The binder covers a stretch of strands and adjoining loops on a single-stranded DNA-binding protein from Bacteroidales, where exposed aromatic rings lie among charged side chains. The binder is a nanobody, numbered sequentially along its chain. All structures and binding effects here are predictions, however plausible, and none has been measured.

Target: MKKFENTFAVSGFVGRDAEIRQFANTSVARFSMAVGRTEKSGDESTRISAFMNIEAWRKNEKAESFDILTKGSLITVEGHFKPEEWTDADGVKHNRVILVATRFYPTADKEQKAEKQEKES

Starting nanobody: DVQLVESGGGLVHPGGSLRLSCAASGRTSSLAAMGWFRQAPGKDREFVAAITLREGRIYYADSVQGRFTISRDNDKNSVYLQMNSLKPEDTAVYYCAADPWDLKLKEEEYFEYWGRGTQVTVSS

Co-folded model of the target and the binder:
């Protein structure tokens, strides 16, 4: 059985406080993150960066983890791409990609995480 | 802060047609999806059709595919449901629903705003 890779990992600053919606059993957060790279052009280096929209889902009892998703927080996000396809009324195919966070945490707290009893879903 | 008003319901013979309209008012610029659900007497409310307002992605329940057509008019903040080849089992109260997010459009849990409903009766 073949496994196909579909993962991403990025670190960056949250662009605005997350919008959070709570439903019967689950909660969803939508937030943005500055995602970029340093790129070289000749003997110059430039920072290429843009805000990317990210979506995270949690069971309601775990939704307080969304509290770190505030403007200016430095976080690391690990997740996967959720592709969507559809055909419009004219028969034209469209697609989009949703960035879905599976894990997210403060970047500076990585070493201290092993001592905390927080569980991943 | 968003109100939905359905119209176009009524009594029709089997094989007939009806066109439902749903007009949204209030803070409509935030809406991302609109759709139709229905509830027959003694049954749970069920999904009928939905459309996303920016991309025009359309979803139908299997029971109405090929007979019903959802469309939108973003200038009028309205969606429409053209119902053709109507059957007695289509008899129900039809509800318009809308949401600021386009999450899971076949599931009523993910729609925040609801109309009061309009009765559709298909009877000989």
């Amino acid at each position: 059985m073949k496994k196909f890779e579909n993962t991403f990992a990025v670190s960056g600053f949250v662009g605005r406080d997350a919008e959070i919606r709570q439903f019967a059993n689950t909660s969803v957060a939508r937030f943005s993150m500055a995602v970029g790279r340093t790129e070289k052009s000749g003997d110059e280096s430039t920072r290429i960066s843009a805000f990317m929209n990210i979506e995270a889902w949690r069971k309601n009892e775990k939704a307080e983890s969304f509290d770190i998703l505030t403007k200016g927080s430095l976080i690391t996000v690990e997740g996967h791409f959720k592709p969507e396809e559809w055909t419009d009324a004219d028969g034209v195919k469209h697609n989009r990609v949703i960035l879905v966070a599976t894990r997210f945490y403060p970047t500076a707290d990585k070493e201290q995480k092993a001592e905390k009893q927080e569980k991943e879903s | 802060d968003v109100q939905l008003v359905e119209s176009g319901g009524g009594l029709v013979h089997p094989g007939g047609s009806l066109r439902l309209s749903c007009a949204a008012s209030g803070r409509t610029s935030s809406l991302a999806a609109m759709g139709w659900f229905r509830q027959a007497p003694g049954k749970d409310r069920e999904f009928v059709a939905a459309i996303t307002l920016r991309e025009g992605r359309i979803y139908y329940a299997d029971s109405v595919q090929g007979r019903f057509t959802i469309s939108r008019d973003n200038d009028k903040n309205s969606v429409y449901l053209q119902m053709n080849s109507l059957k007695p089992e289509d008899t129900a109260v039809y509800y318009c629903a809308a949401d600021p997010w386009d999450l899971k459009l076949k599931e009523e849990e993910y729609f925040e705003y609801w109309g009061r409903g309009t009765q559709v009766t298909v009877s000989s």

At the start, the binder's CDR3 loop lays W101 across target E19, R21, V28 and R30, while its L103 and Y110 meet target F23 and W57. Its acidic D99 and E112 pair with target R21, and D102 with target R30 and R96. CDR2 reaches target E84, W86 and R96. Every mutation below is in the binder and is made on the running best, initially this starting design.

With W101->E + D102->E in place, predicted binding falls sharply. The binder no longer settles reliably on the target. Glutamate might seem suited to the nearby target arginines, but it cannot replace tryptophan's broad ring, and at 102 it lengthens a side chain that already forms salt bridges. Either change could be responsible.

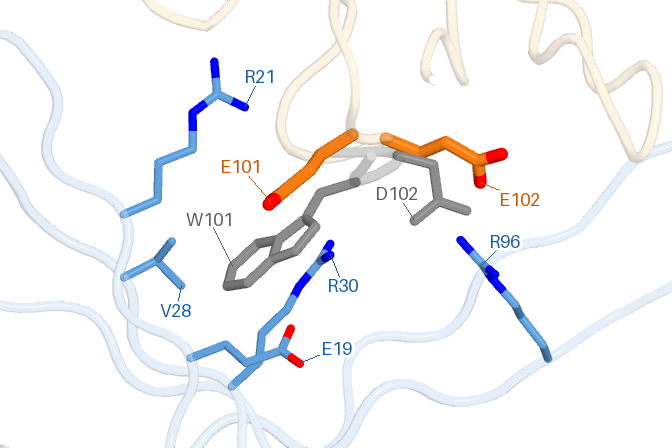
W101->E + D102->E near target E19, R21, V28, R30 and R96, with old side chains gray, new ones orange and target residues blue. The close-ups each come from a single predicted structure, whose polar contacts are dashed; the text counts only contacts that most of the models share.

R54->N + I58->L + P100->T + L103->I improves predicted binding, and this design becomes the running best. In CDR2, I58 had no lasting contact, whereas L58 rests against target T87 and D88 and forms a backbone-to-backbone hydrogen bond with T87. Binder Y59 also settles against target E84 and W86, although binder E55 and R57 lose their salt bridges. The other mutated positions keep their previous contacts, or lack of them. A better-seated CDR2 is a plausible explanation, but no mutation is isolated.

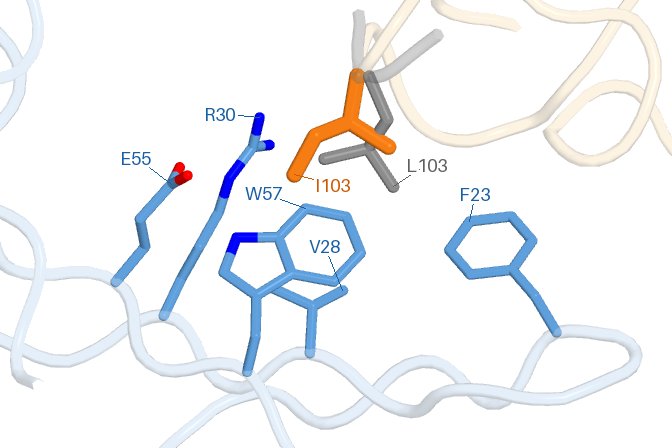
L103->I among target F23, V28, R30, E55 and W57.

The E55->I variant is predicted to bind less strongly. The binder's glutamate only grazed target R96, and isoleucine now leans on target W86. Meanwhile, binder L58 loses its hold on target T87 and D88. The new hydrophobic contact may come at the cost of shifting the loop and removing an acid near an arginine.

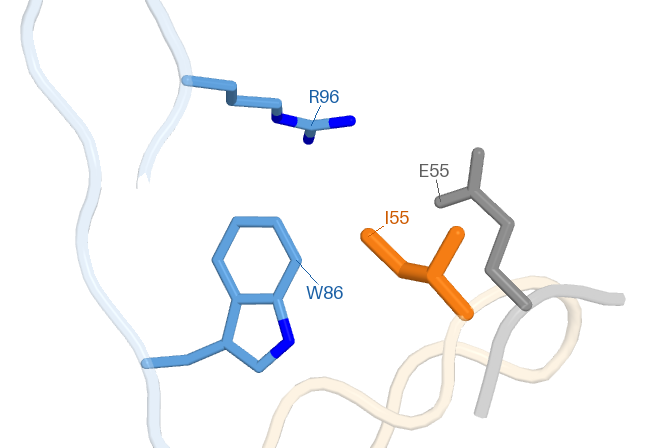
E55->I beside target W86 and R96.

Next to the running best, the A32->P + K104->R variant is predicted to bind much worse. No dependable complex emerges. Binder A32, in CDR1, had no stable target contact, while K104 lay against target W57. Proline could distort CDR1, or arginine could fit poorly, and this design cannot separate the two.

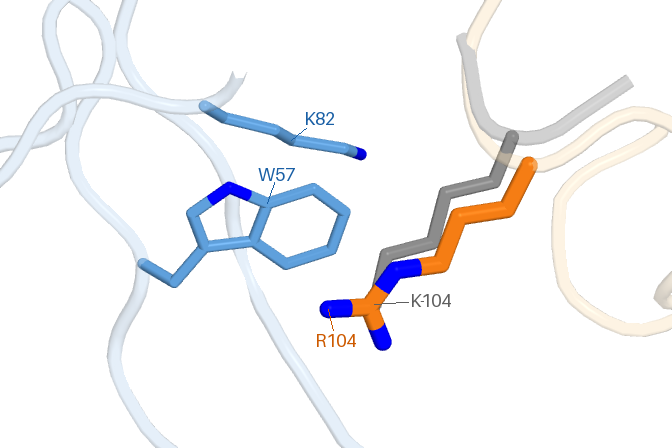
K104->R near target W57 and K82.

With I103->K + Y110->K in place, expected binding drops steeply. The nanobody's placement becomes uncertain. Both original CDR3 residues covered target F23 and W57, with I103 also reaching target V28. Putting a pair of positive charges on this largely nonpolar patch is likely to be costly, since they must give up water to fit.

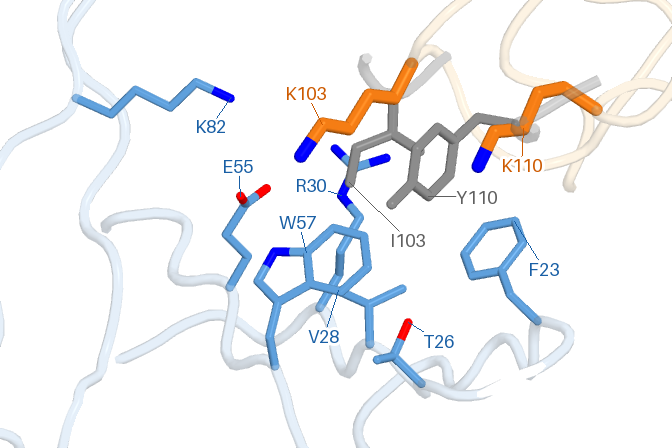
I103->K + Y110->K with target F23, T26, V28 and W57.

Y59->F + Y110->F has little effect on predicted binding, so the running best stands. Both mutations remove a hydroxyl. Binder F110 loses the hydrogen bond to target T26 but still touches it, along with F23 and W57. Binder F59 leaves target E84 and W86, and L58 disengages too, while binder E55 regains its salt bridge to target R96. CDR2 seems able to trade one set of contacts for another.

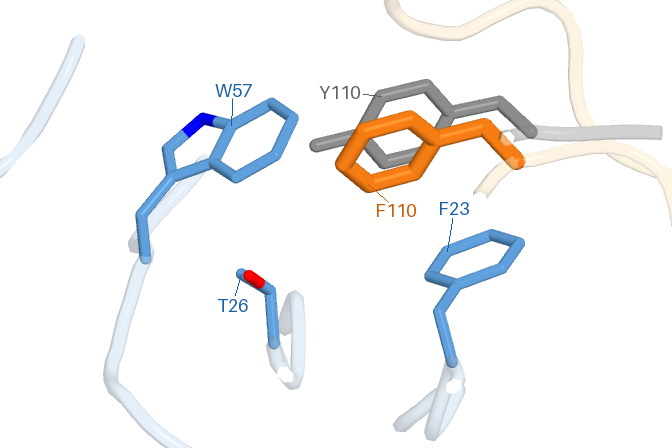
Y110->F beside target F23, T26 and W57.

The R57->Y + D102->G + Y110->I + E112->L variant is expected to bind far less strongly. It finds no convincing position on the target. The mutations remove the acids that paired with target R30 and R21, take away the ring against target F23 and W57, and replace the arginine lying on target W86. The damage cannot be assigned to any one of them.

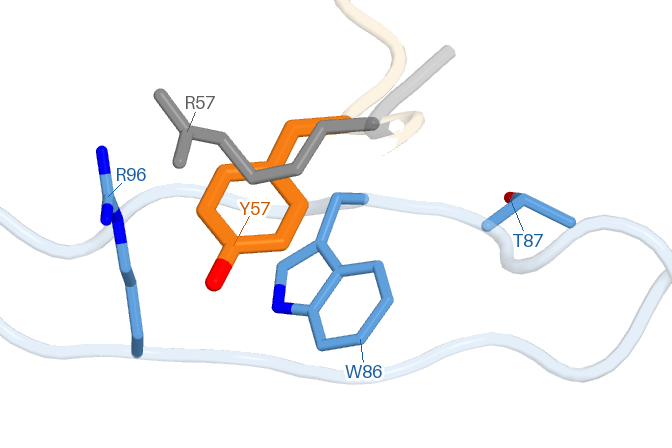
R57->Y near target W86, T87 and R96.

Next to the running best, the L58->I + I103->L variant is expected to bind worse. Both mutations restore starting residues. Binder L103 meets the same target F23, V28 and W57 as isoleucine, but I58 lets go of target T87 and D88, and Y59 loses its packing against target E84 and W86. This points tentatively to position 58, where isoleucine's branch close to the backbone may hinder the loop's fit.

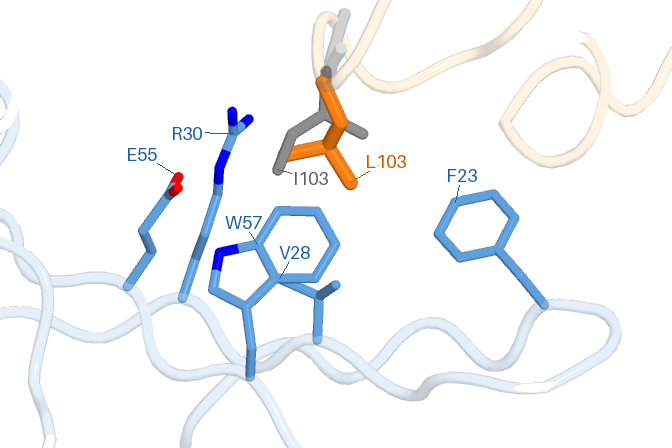
I103->L among target F23, V28, R30, E55 and W57.

With R57->K + Y110->Q in place, predicted binding stays about level, and neither mutation is kept. Binder K57 still lies on target W86 and adds a salt bridge to target E84. Binder Q110 gives up target W57 and T26 but keeps F23 and gains a backbone hydrogen bond to R21. These gains may offset the losses, which include binder L58's contact with target T87. Position 110 apparently need not be aromatic.

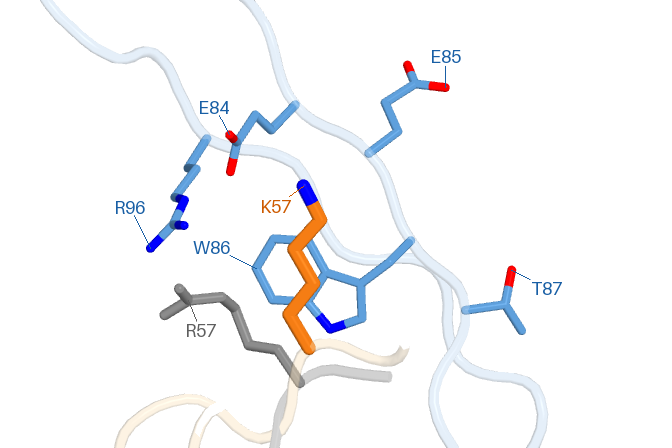
R57->K near target E84, W86 and R96.

D99->E + I103->T weakens predicted binding. In CDR3, the longer E99 loses aspartate's salt bridge to target R21. The smaller, more polar T103 keeps target F23 and W57 but no longer reaches V28. Binder L58 also comes away from the target. Both mutations look conservative in shape or charge, yet either may spoil a close fit.

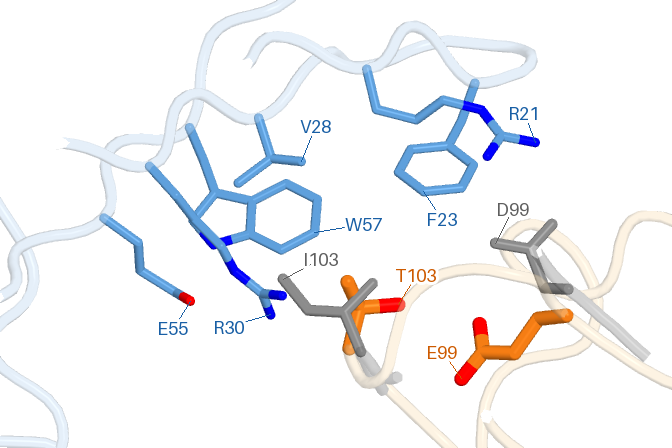
D99->E + I103->T with target R21, F23, V28 and W57.

The D102->E + I103->F variant is modelled as binding much less strongly. Its position on the target is left unresolved. Binder D102 paired with target R30, and I103 fitted between target F23, V28 and W57. Enlarging both neighbours may crowd this part of CDR3. D102->E has now appeared in two designs with large predicted losses, though never alone.

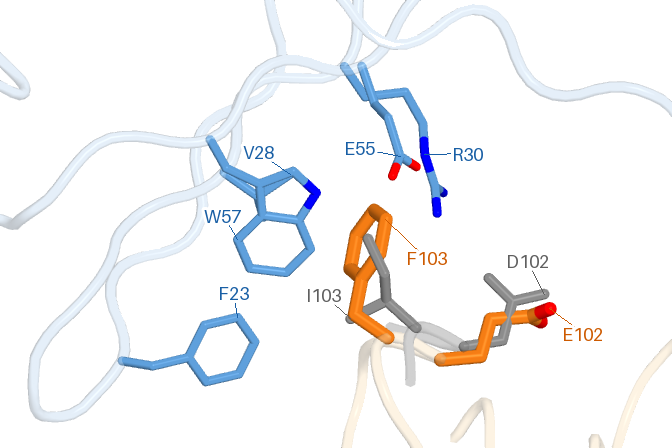
D102->E + I103->F among target F23, V28, R30 and W57.

Next to the running best, the K104->R + E112->R variant is predicted to bind better, and it takes over. The contacts do not readily explain this. Binder R104 stays on target W57, where its flat charged group could suit the ring, but it approaches the like-charged target K82. Binder R112 swaps a salt bridge with target R21 for possible repulsion. Elsewhere, framework Y60 gains contact with target T87. Since R104 is tolerated here, A32->P becomes the likelier cause of the earlier loss.

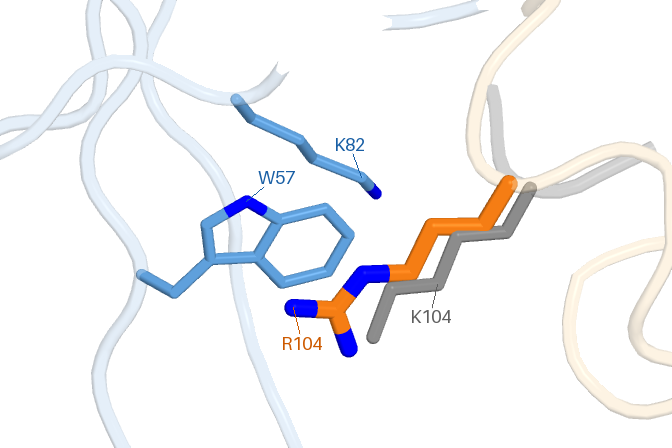
K104->R beside target W57 and K82.

With L58->I + T100->P + I103->L + R112->E in place, computed binding falls a long way. All four restore starting residues. Binder P100 and L103 contact the target much as before, and E112 recovers its salt bridge to target R21. However, I58 leaves target T87 and D88, merely brushing W86, and binder Y59 detaches. Salt bridges return elsewhere too, so having more of them is evidently no guarantee of a better prediction.

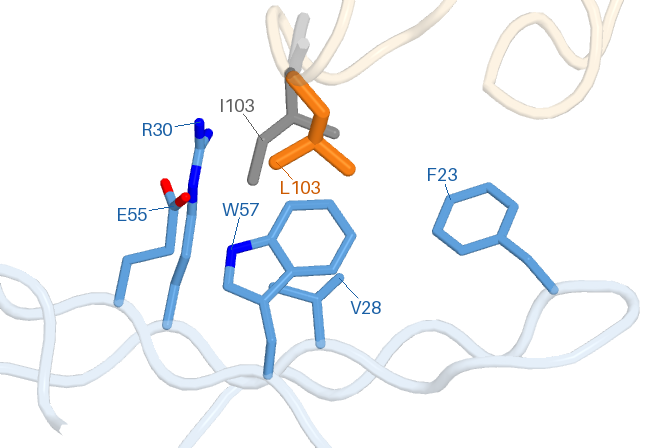
I103->L with target F23, V28, R30, E55 and W57.

Y59->N + I103->Y + Y110->M + R112->W greatly weakens predicted binding. No trustworthy arrangement of the two proteins is found. The binder loses the ring that met target E84 and W86, and both its residues covering target F23 and W57 change. Tyrosine may be too bulky at 103, as phenylalanine may have been, but the other mutations cloud that reading.

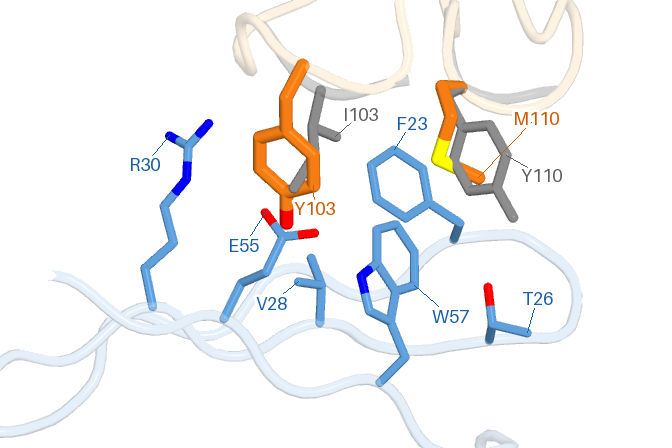
I103->Y + Y110->M, laid onto the running best's pose, near target F23, T26, V28 and W57.

The L58->V + D99->F + Y110->F + R112->K variant is predicted to bind far less strongly. Here too the nanobody cannot be placed with confidence. F110 was tolerated earlier and K112 preserves charge, so suspicion falls on the other two. Binder F99 cannot form a salt bridge with target R21, and V58, branched like isoleucine, may sit poorly beside target T87.

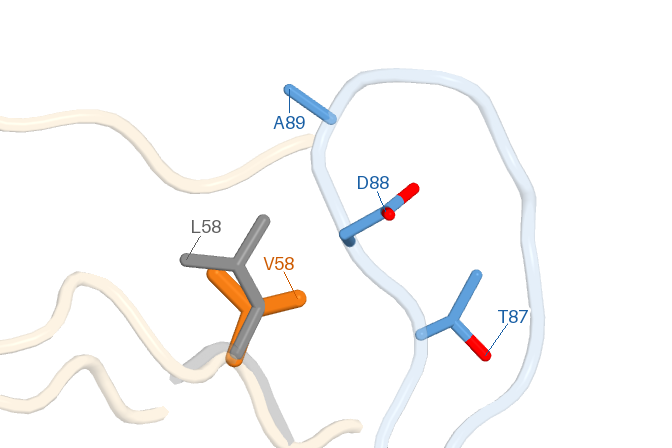
L58->V near target T87, D88 and A89.

Next to the running best, the R57->F + W101->D variant is modelled as binding much worse. Binder F57 keeps the contact with target W86 and removes a positive charge near target R96. Binder D101 forms salt bridges with target R21 and R30, but gives up tryptophan's coverage of target E19, I20 and V28. Together with the W101->E design, this suggests that charge pairing is a poor substitute for the ring, although both carry another mutation.

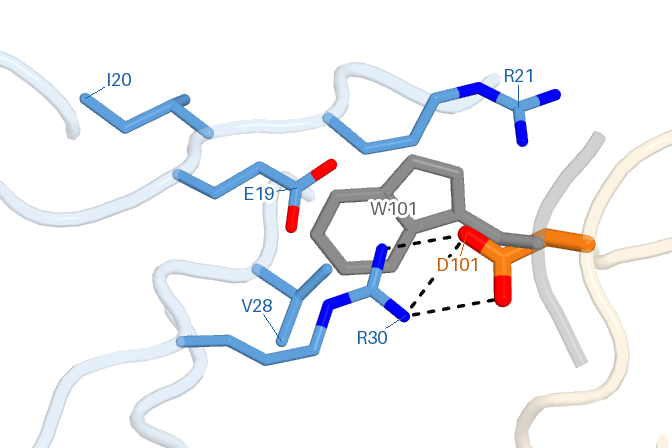
W101->D among target E19, I20, R21, V28 and R30.

With E109->Q in place, predicted binding rises, giving a new running best. This CDR3 position only skims target F23 before and after, and the one contact change is the loss of a backbone hydrogen bond between binder D102 and target R30. The gain belongs to this mutation, but the contacts do not explain it. Removing a charge from an acidic loop may help indirectly.

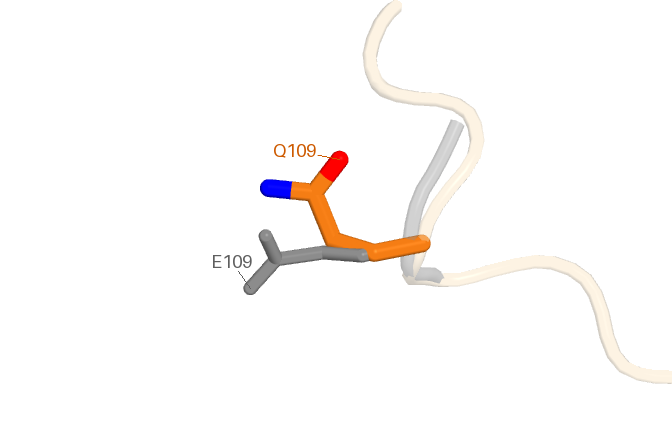
E109->Q, with no target residue close enough to be drawn.

L58->F + Y59->L + D102->K + I103->V sharply weakens predicted binding. Binder F58 shifts to target D88 and A89, losing the backbone bond to T87, and L59 makes no lasting contact. Binder K102 forfeits the salt bridge to target R30 and brings positive charge near target R96, while the shorter V103 misses target V28. Both loops appear to fit less well.

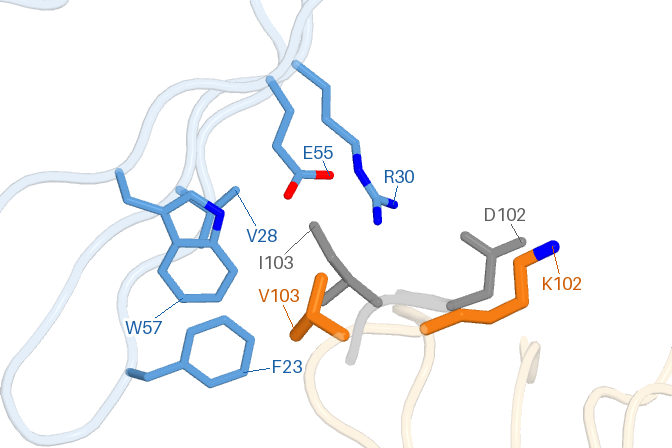
D102->K + I103->V with target F23, V28, R30 and W57.

The best design overall carries R54->N + I58->L + P100->T + L103->I + K104->R + E109->Q + E112->R. It is predicted to bind far better than the start, with a confidently modelled interface.

Final nanobody: DVQLVESGGGLVHPGGSLRLSCAASGRTSSLAAMGWFRQAPGKDREFVAAITLNEGRLYYADSVQGRFTISRDNDKNSVYLQMNSLKPEDTAVYYCAADTWDIRLKEEQYFRYWGRGTQVTVSS

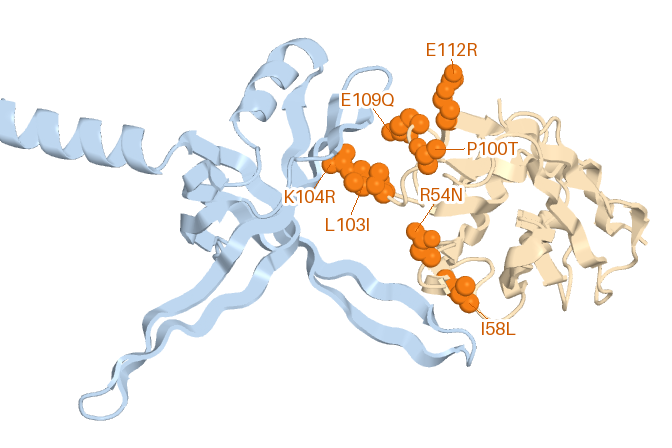
The whole final complex, with the target pale blue, the binder pale orange and side chains that differ from the start as orange spheres.

Against this target, the predictions favor a CDR3 with a broad aromatic ring at 101, spanning target E19, I20, R21, V28 and R30, flanked by short acids at 99 and 102 for target R21 and R30. They favor a medium-sized hydrophobic residue at 103, such as isoleucine, that reaches target F23, V28 and W57. Tyrosine at 110 and arginine at 104 complete that patch, although 110 also tolerates phenylalanine or glutamine in the combinations tried. Glutamine is preferred to glutamate at 109, and 112 need not be acidic.

In CDR2, the predictions favor leucine at 58 beside target T87 and D88, supported by Y59 against target E84 and W86 and framework Y60 against target T87. Binder position 57 accepts arginine or lysine over target W86, and binder 55 does better as glutamate than isoleucine. The predictions argue against acids at 101, lengthening or replacing the aspartates at 99 and 102, bulky, small or charged residues at 103, isoleucine or valine at 58, and proline at 32. Most of these warnings come from combined mutations, so each is an inference about the individual position.